# Reshaping a nanobody against a Rap1a immunity protein domain

The surface this nanobody covers on its target, the Rap1a immunity protein domain-containing protein from Massilia horti, is a mix of helix and loop. The helices present the acidic E82 and D85, the basic R36, R86 and R111, and the bulky W35, I88 and Y89. Loops add F41, M78, E79 and F112. All structures and outcomes here are computed, and none has been measured.

Target sequence: MIFGLLVVVGGYAAGAGKTILFPPQLSSTDFVRQWRGAPGFPADWPPRVQGDKAYAEGYLAAVVDLTQGTKWCSPAQMEPGERDDRVIYAVEKSPTNTNAAKALLDQYVARFPCQ

Starting nanobody: QVQLVESGGGLVQPGGSLRLSCAASGFTLSDYSMGWYRQAPGKQRELVARFYRSGSTYYADSVKGRFTISGDNAKNTVYLQMNSLKPEDTAVYYCNAKRYDDDDFSSSDDYWGQGTQVTVSS

A model of the two together, with the target as the first chain:
């Protein structure tokens, strides 16, 4: 019989009775907010908002790099910009706020299955 | 009914700048992916810049850092700011509005303007 020790990894304290994951998870609601930025077009945004957009772009790129070709397949007839736009729109319309990477992956899998 | 009208084309010297405008009517800009395409004589039409509904942008490698897509929702107008223009930028520039069905990849509404000529010549 193997005795397991429960180890909380990536957490840090934020007050009595709370566990904070380390590093902090990005929520799907926060991802969409960072991706959309501010009213108007990106060239007109404050630098902080442009930085948030760049972070969200890198976040998506990592999810795509890890999962494309194994968990889902990019459609040959659709440019990557449209592919990603469809996924992000679907995450935004979802009523559930969850981990951003999970929400994105679930939508890529649902919309662009391999074969 | 959707209509797109481009303006702002013309003749400019190399290194110069132009701003193209695409006035849209019959829809709200935020519902569509808005793009600028160009077609030089004897060449296929190519995507130059696109602004997606989700807020991301695309630029062709040949124009990155020189061209900027932008817009004004109050005027229902999309712009293409073109800086550091080169002779190879000479083309007819077309505004495009695309709306796609989230559930049907083969279905989309795709609208084009009449085009505006840009000529970069010394």
């Amino acid at each position: 019989m193997i005795f397991g020790l429960l180890v909380v990894v990536g957490g840090y304290a934020a007050g009595a009775g709370k566990t904070i994951l380390f590093p902090p998870q990005l929520s799907s609601t926060d991802f969409v907010r960072q991706w959309r930025g501010a009213p108007g077009f990106p060239a007109d945004w404050p630098p902080r908002v442009q930085g948030d957009k760049a972070y969200a772009e890198g976040y998506l790129a990592a999810v795509v790099d890890l999962t494309q070709g194994t968990k889902w397949c990019s459609p040959a007839q659709m440019e990557p910009g449209e592919r990603d736009d469809r996924v992000i729109y679907a995450v935004e319309k979802s009523p559930t706020n969850t981990n951003a990477a999970k929400a994105l992956l679930d939508q890529y899998v649902a919309r662009f299955p391999c074969q | 009914q959707v209509q797109l009208v481009e303006s702002g084309g013309g003749l400019v010297q190399p290194g110069g700048s132009l701003r193209l405008s695409c006035a849209a009517s019959g829809f709200t800009l935020s519902d569509y992916s808005m793009g600028w395409y160009r077609q030089a004589p004897g060449k296929q039409r190519e995507l130059v810049a696109r602004f997606y509904r989700s807020g991301s942008t695309y630029y062709a490698d040949s124009v990155k850092g020189r061209f900027t897509i932008s817009g004004d929702n109050a005027k229902n107008t999309v712009y293409l700011q073109m800086n550091s223009l080169k002779p190879e930028d000479t083309a007819v520039y077309y505004c495009n509005a695309k709306r796609y069905d989230d559930d049907d990849f083969s279905s989309s509404d795709d609208y084009w303007g009449q085009g505006t000529q840009v000529t970069v010549s010394s």

Residues are numbered sequentially along each chain, without an antibody numbering scheme. Every replacement is in the binder, and each trial is built on and compared with the incumbent, the best design so far.

## Trial 1: Y52M, G55A and F105L

Together, Y52M, G55A and F105L leave predicted binding essentially unchanged. In CDR2, methionine 52 keeps the tyrosine's contacts with target G81 and D85, but loses E82 and the hydrogen bond to E79. Alanine 55 adds contact with target R36 and W45. In CDR3, leucine 105 keeps target F112 and trades M78 and R111 for R86. Gains and losses may cancel, and the starting design stays.

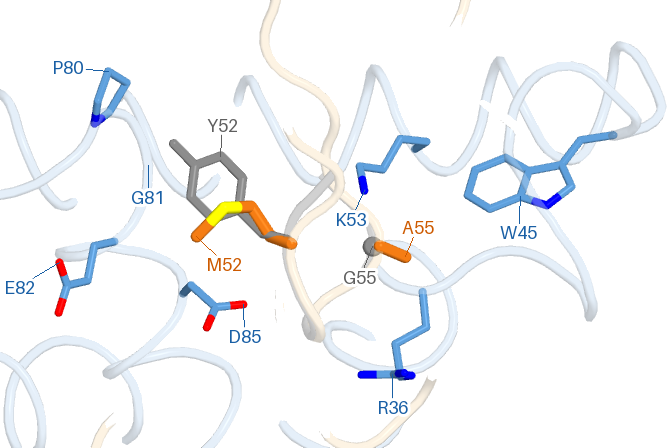
Y52M and G55A near target R36, W45, E82 and D85, with old side chains gray, new ones orange and target residues blue. Dashes in these pictures mark polar contacts in a single prediction; the text follows the consensus of the predictions, so the two can differ.

## Trial 2: T57S and F105M

The pair T57S and F105M performs on a par with the incumbent in silico and is not kept. Position 57 makes no lasting contact in either form. Methionine 105 preserves the phenylalanine's contacts with target M78 and F112 while exchanging R111 for R86, suggesting that this site can do without an aromatic ring.

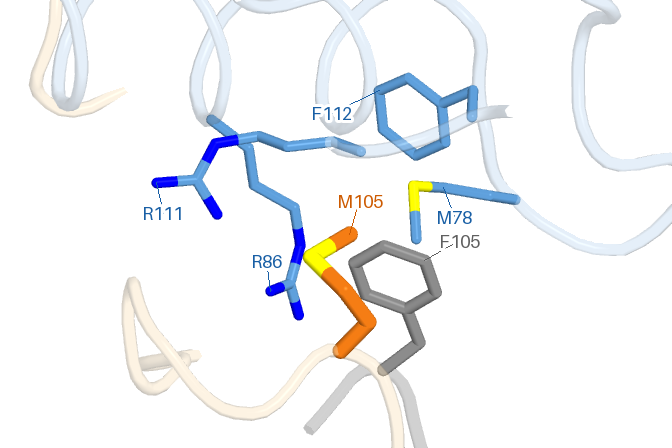
F105M beside target M78, R86, R111 and F112.

## Trial 3: S54D

S54D is predicted to weaken binding sharply, leaving no reliably placed complex. The incumbent's serine nestles against target W35, D85 and I88, hydrogen bonding to W35 and D85. Aspartate would put a larger, negative group beside the target's own carboxylate, so repulsion and crowding are likely causes. Serine stays.

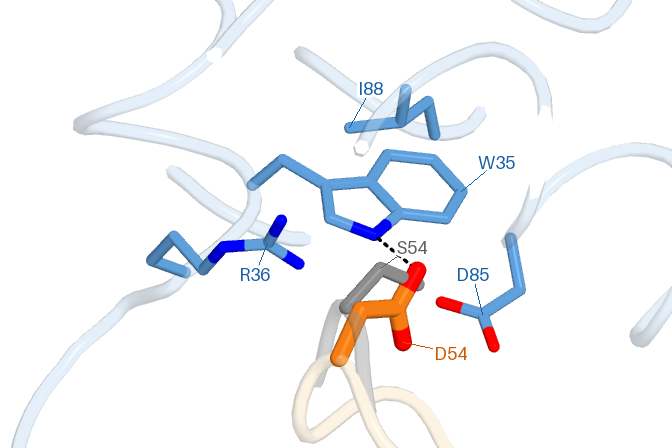
S54D among target W35, R36, D85 and I88.

## Trial 4: G55S

On its own, G55S outperforms the incumbent in silico and is carried forward. Serine retains the glycine's backbone hydrogen bond to target K53 and adds contact with R36 and W45, plausibly filling vacant space. Alanine reached the same residues in trial 1 without a net gain, so either the hydroxyl matters or the accompanying replacements masked a benefit.

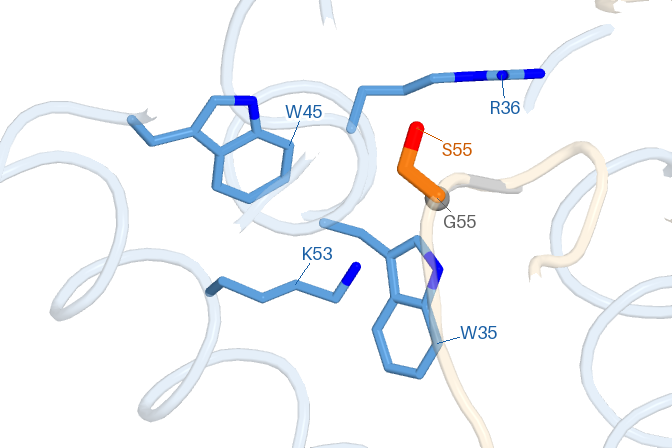
G55S with target W35, R36, W45 and K53.

## Trial 5: F51N and Y52L

With F51N and Y52L, the design underperforms badly in silico and has no dependable binding pose. Binder F51 had rested against target F41 and P42, a nonpolar patch that seems ill suited to asparagine. Leucine removes the ring lying across target G81, E82 and D85, along with the hydrogen bond to E79. Either loss could be responsible, and both replacements are dropped.

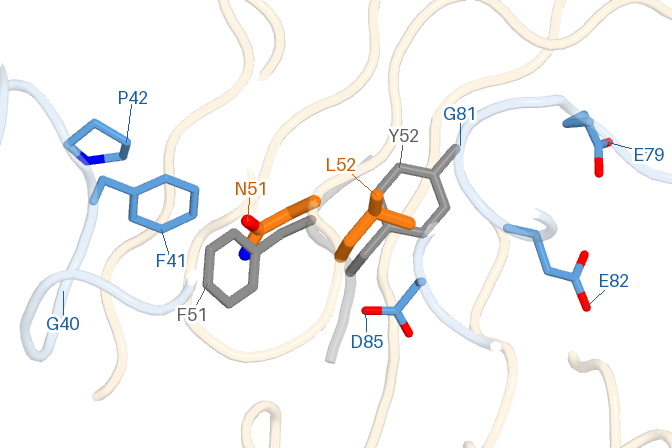
F51N and Y52L near target F41, P42, E79, E82 and D85.

## Trial 6: Y52K

Y52K is predicted to weaken binding severely, and the complex can no longer be modelled with confidence. Lysine might seem a natural partner for target E79, E82 and D85. However, the tyrosine covers this surface closely, and confining a charged amine there may cost more in lost hydration than it recovers. The incumbent stands.

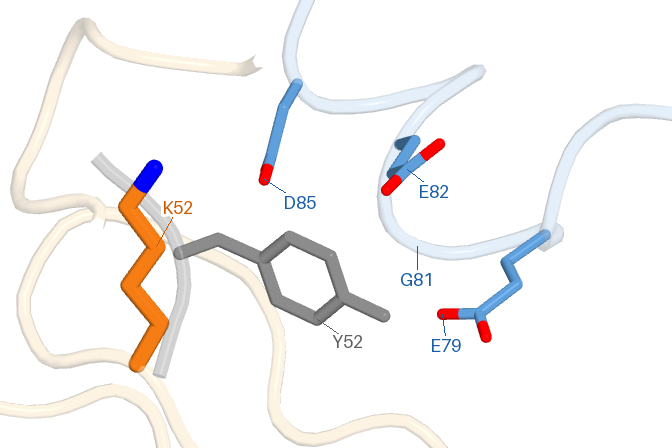
Y52K facing target E79, G81, E82 and D85.

## Trial 7: Y52F, R53Y and K98N

Combining Y52F, R53Y and K98N underperforms in silico, so the set is discarded. Phenylalanine 52 still covers target G81, E82 and D85 but loses E79. Tyrosine 53 gains a hydrogen bond to target E92 while giving up the arginine's salt bridge to D85, and asparagine 98 forfeits the lysine's bridge to E82. Removing positive charge opposite these acids is a plausible cause, though no replacement is isolated.

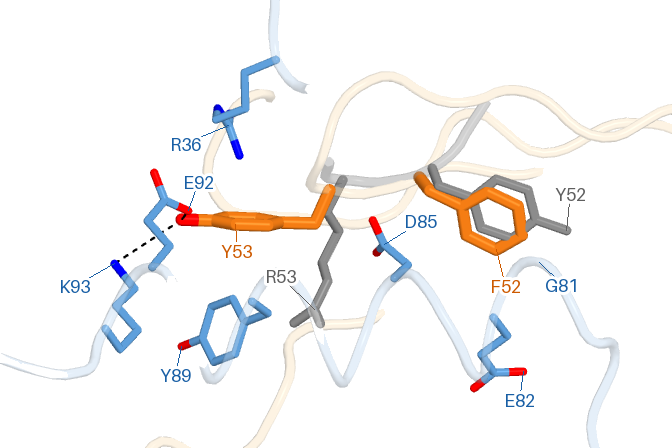
Y52F and R53Y with target R36, E82, D85, Y89 and E92.

## Trial 8: D109N

D109N makes no appreciable difference to predicted binding and is not retained. Neither side chain at this CDR3 position holds a contact with the target, so the charge here appears to matter little.

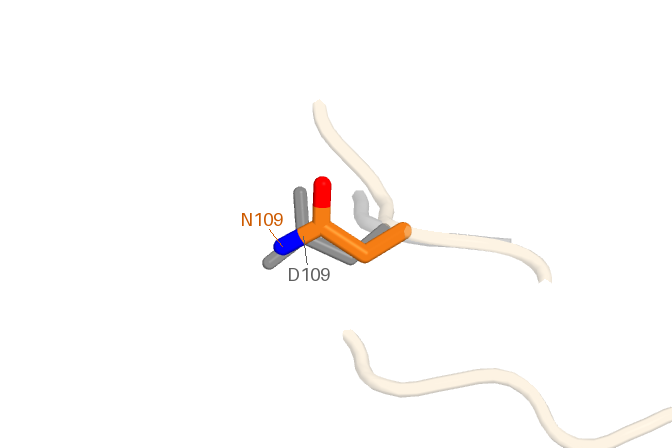
D109N, with no target residue close enough to be drawn.

## Trial 9: K98R and D102S

K98R with D102S is predicted to weaken binding. Arginine 98 extends the lysine's salt bridging from target E82 to E79 as well. Serine 102, however, only grazes target R86, whereas the aspartate touched Y89 and made a backbone hydrogen bond with R111. That loss may outweigh the added bridge, and the incumbent remains.

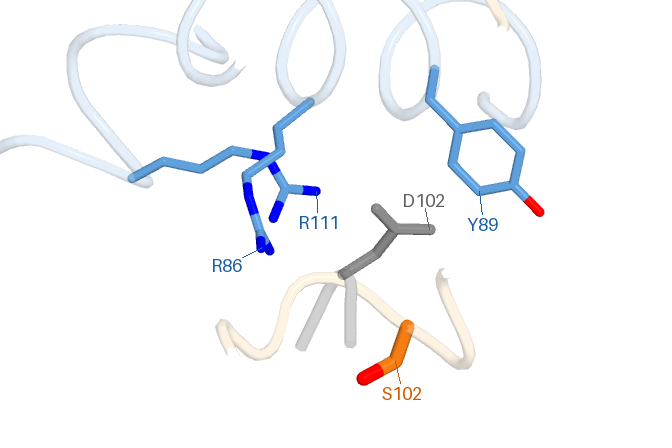
D102S near target R86, Y89 and R111.

## Trial 10: Y52R, R53Y and S55V

The design carrying Y52R, R53Y and S55V underperforms heavily in silico, finds no trustworthy pose and is set aside. Arginine puts positive charge where lysine fared poorly, and tyrosine 53 cannot form the salt bridge to target D85. Branched valine may also crowd target R36 and W45. Their individual effects cannot be separated.

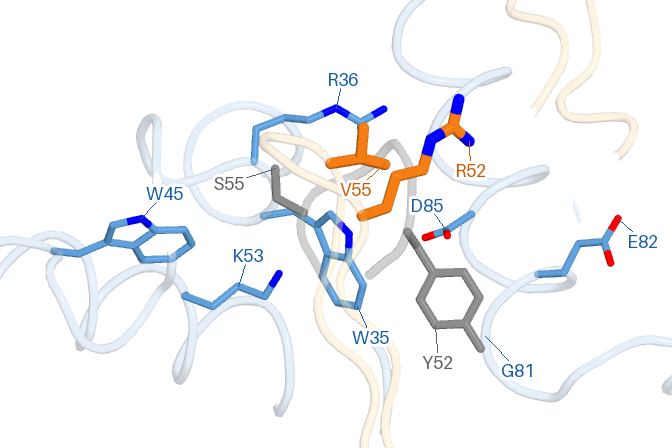
Y52R and S55V near target R36, W45, E82 and D85.

## Trial 11: D101S and D102S

Making both D101S and D102S is predicted to weaken binding, so the aspartates stay. Neither serine engages the target: position 101 loses its backbone hydrogen bond with R86, and position 102 loses Y89 and R111. Binder R53 also loses its bridge to target D85. The aspartates may help position CDR3 beside the target's arginines, which would also fit trial 9.

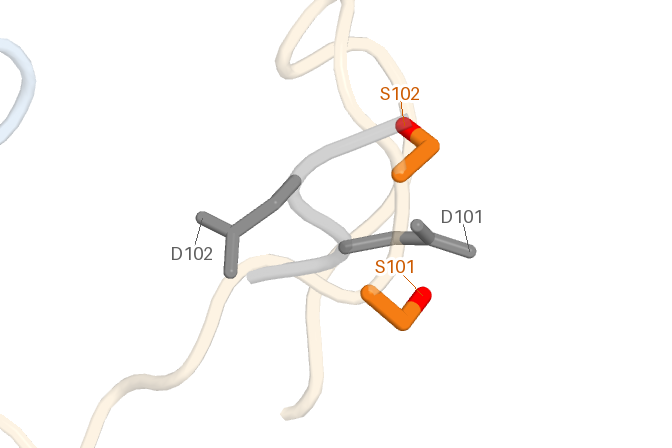
D101S and D102S, with the old binder laid onto the new pose and no target residue close enough to be drawn.

## Trial 12: Y32G and S106F

Y32G and S106F together outperform the incumbent by a wide margin in silico, and both are carried forward. Neither CDR1 position 32 nor CDR3 position 106 has a persistent target contact before or after, so direct contacts do not explain the gain. Elsewhere, binder F51 leaves target F41 and P42 while framework R19 meets F41. The binder may be sitting differently, perhaps through altered loop shapes.

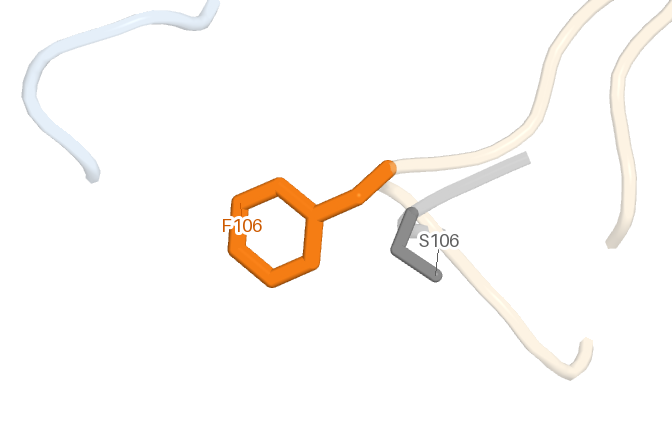
S106F, with no target residue close enough to be drawn.

## Trial 13: Y58W and Y100A

Predicted binding holds about level with Y58W and Y100A, and neither is adopted. In CDR2, tryptophan 58 reaches target E79, where the tyrosine had no stable contact. Alanine 100 gives up its tyrosine's contacts with target E82 and R86. The effects may offset each other, or both may be small.

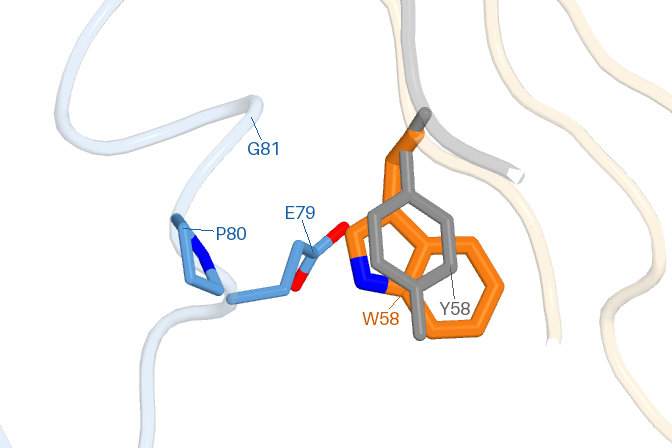
Y58W beside target E79, P80 and G81.

## Trial 14: M34I, Y52F and F105E

The set M34I, Y52F and F105E is predicted to strengthen binding and becomes the incumbent. Position 34 stays off the interface. Phenylalanine 52 keeps target G81, E82 and D85, losing the hydrogen bond to E79. Glutamate 105 gives up target M78 but retains R86, R111 and F112, adding a salt bridge to R111 and a backbone hydrogen bond with R86. Binder F106 now lies against target P75 and M78. Charge matching at 105 is an attractive explanation, although the credit belongs to the set.

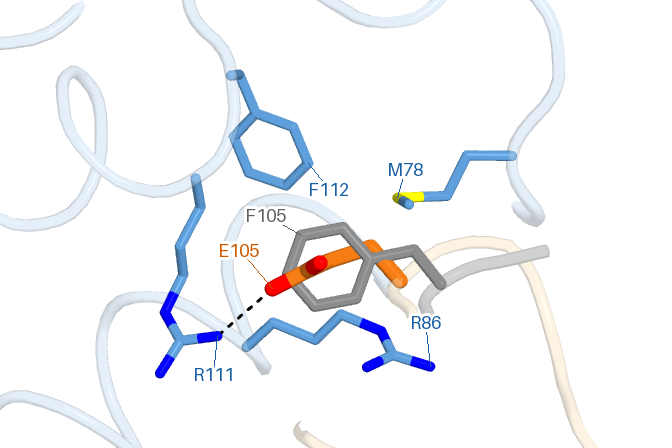
F105E with target M78, R86, R111 and F112.

## Trial 15: F52N and E105W

Introducing F52N and E105W is predicted to weaken binding substantially, and the incumbent is retained. Asparagine 52 touches only target D85, losing G81 and E82. Tryptophan 105 spreads onto target V87 and A90 but sacrifices the salt bridge to R111. Its broader footprint apparently cannot make up for the lost ring, the lost charge, or both.

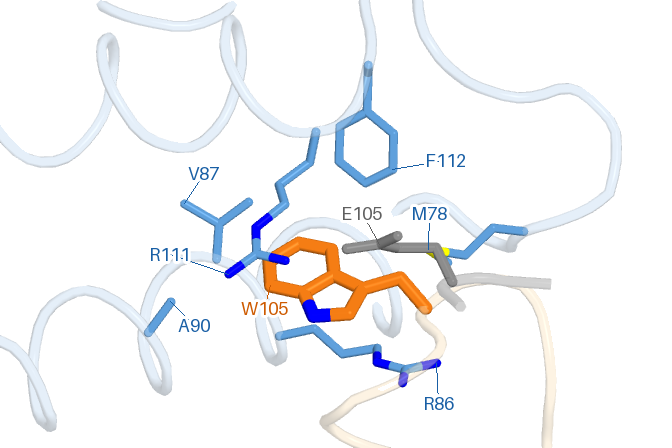
E105W among target R86, V87, A90, R111 and F112.

## Trial 16: S33L, R53Y and Y58W

S33L, R53Y and Y58W together underperform markedly in silico and are not kept. Leucine 33 in CDR1 brings a nonpolar group against target E82, which serine did not contact. Tryptophan 58 leaves target P80 and just brushes E79. Tyrosine 53 hydrogen bonds to target E92 and the backbone of I88 and Y89, yet loses the salt bridge to D85. Every design containing R53Y has underperformed, which suggests the bridge matters, although this replacement never appears alone.

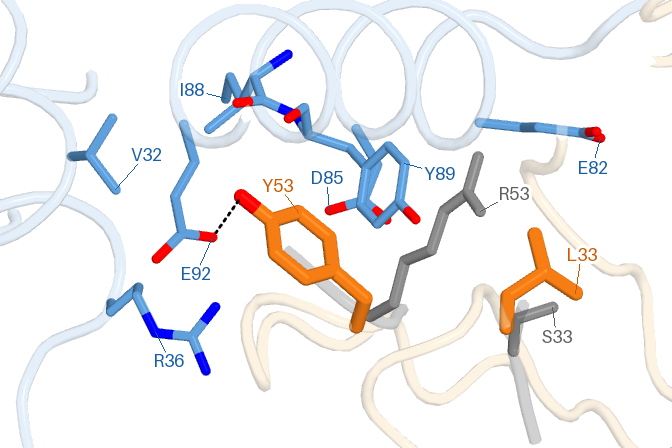
R53Y and S33L near target R36, E82, D85, Y89 and E92.

## The resulting design

The best design comes from trial 14 and carries Y32G, M34I, Y52F, G55S, F105E and S106F. It far outperforms the starting nanobody in silico, with a confidently modelled interface.

Final nanobody: QVQLVESGGGLVQPGGSLRLSCAASGFTLSDGSIGWYRQAPGKQRELVARFFRSSSTYYADSVKGRFTISGDNAKNTVYLQMNSLKPEDTAVYYCNAKRYDDDDEFSSDDYWGQGTQVTVSS

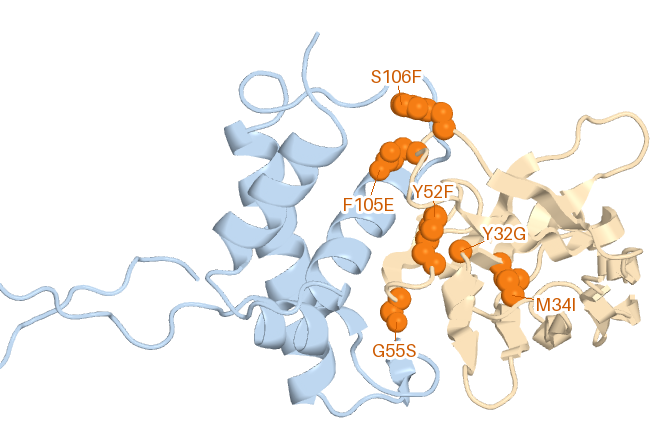
The whole final complex, with the target pale blue, the binder pale orange and side chains that differ from the start as orange spheres.

## What this target wants from a binder

The predictions favor a CDR2 fitted closely around target D85. Binder position 52 suits phenylalanine or tyrosine over target G81, E82 and D85, with methionine tolerated in one combination. Position 53 favors arginine for its bridge to D85. Small hydroxyl side chains suit the next positions: in the final model, binder S54, S55 and S56 hydrogen bond to target D85, R36 and W35, respectively.

In CDR3, the favored designs keep K98 near the target's acids and aspartates at 101 and 102. Position 105 accepts several nonpolar side chains, but the best design pairs glutamate there with target R111 and lays binder F106 against target P75 and M78. It also keeps glycine at 32, which arrived with F106 in the largest predicted gain. Supporting contacts come from binder R19, T68, S70, Y79 and Q81 around target F41, and from binder Y37, L47 and R50 around target E79.

The predictions argue most directly against aspartate at binder position 54 and lysine at 52. Evidence from combined replacements also disfavors arginine, leucine or asparagine at 52, tyrosine at 53 and serine at 102. Charge pairing appears useful here only where the side chain also fits, and extra contact alone does not guarantee stronger predicted binding.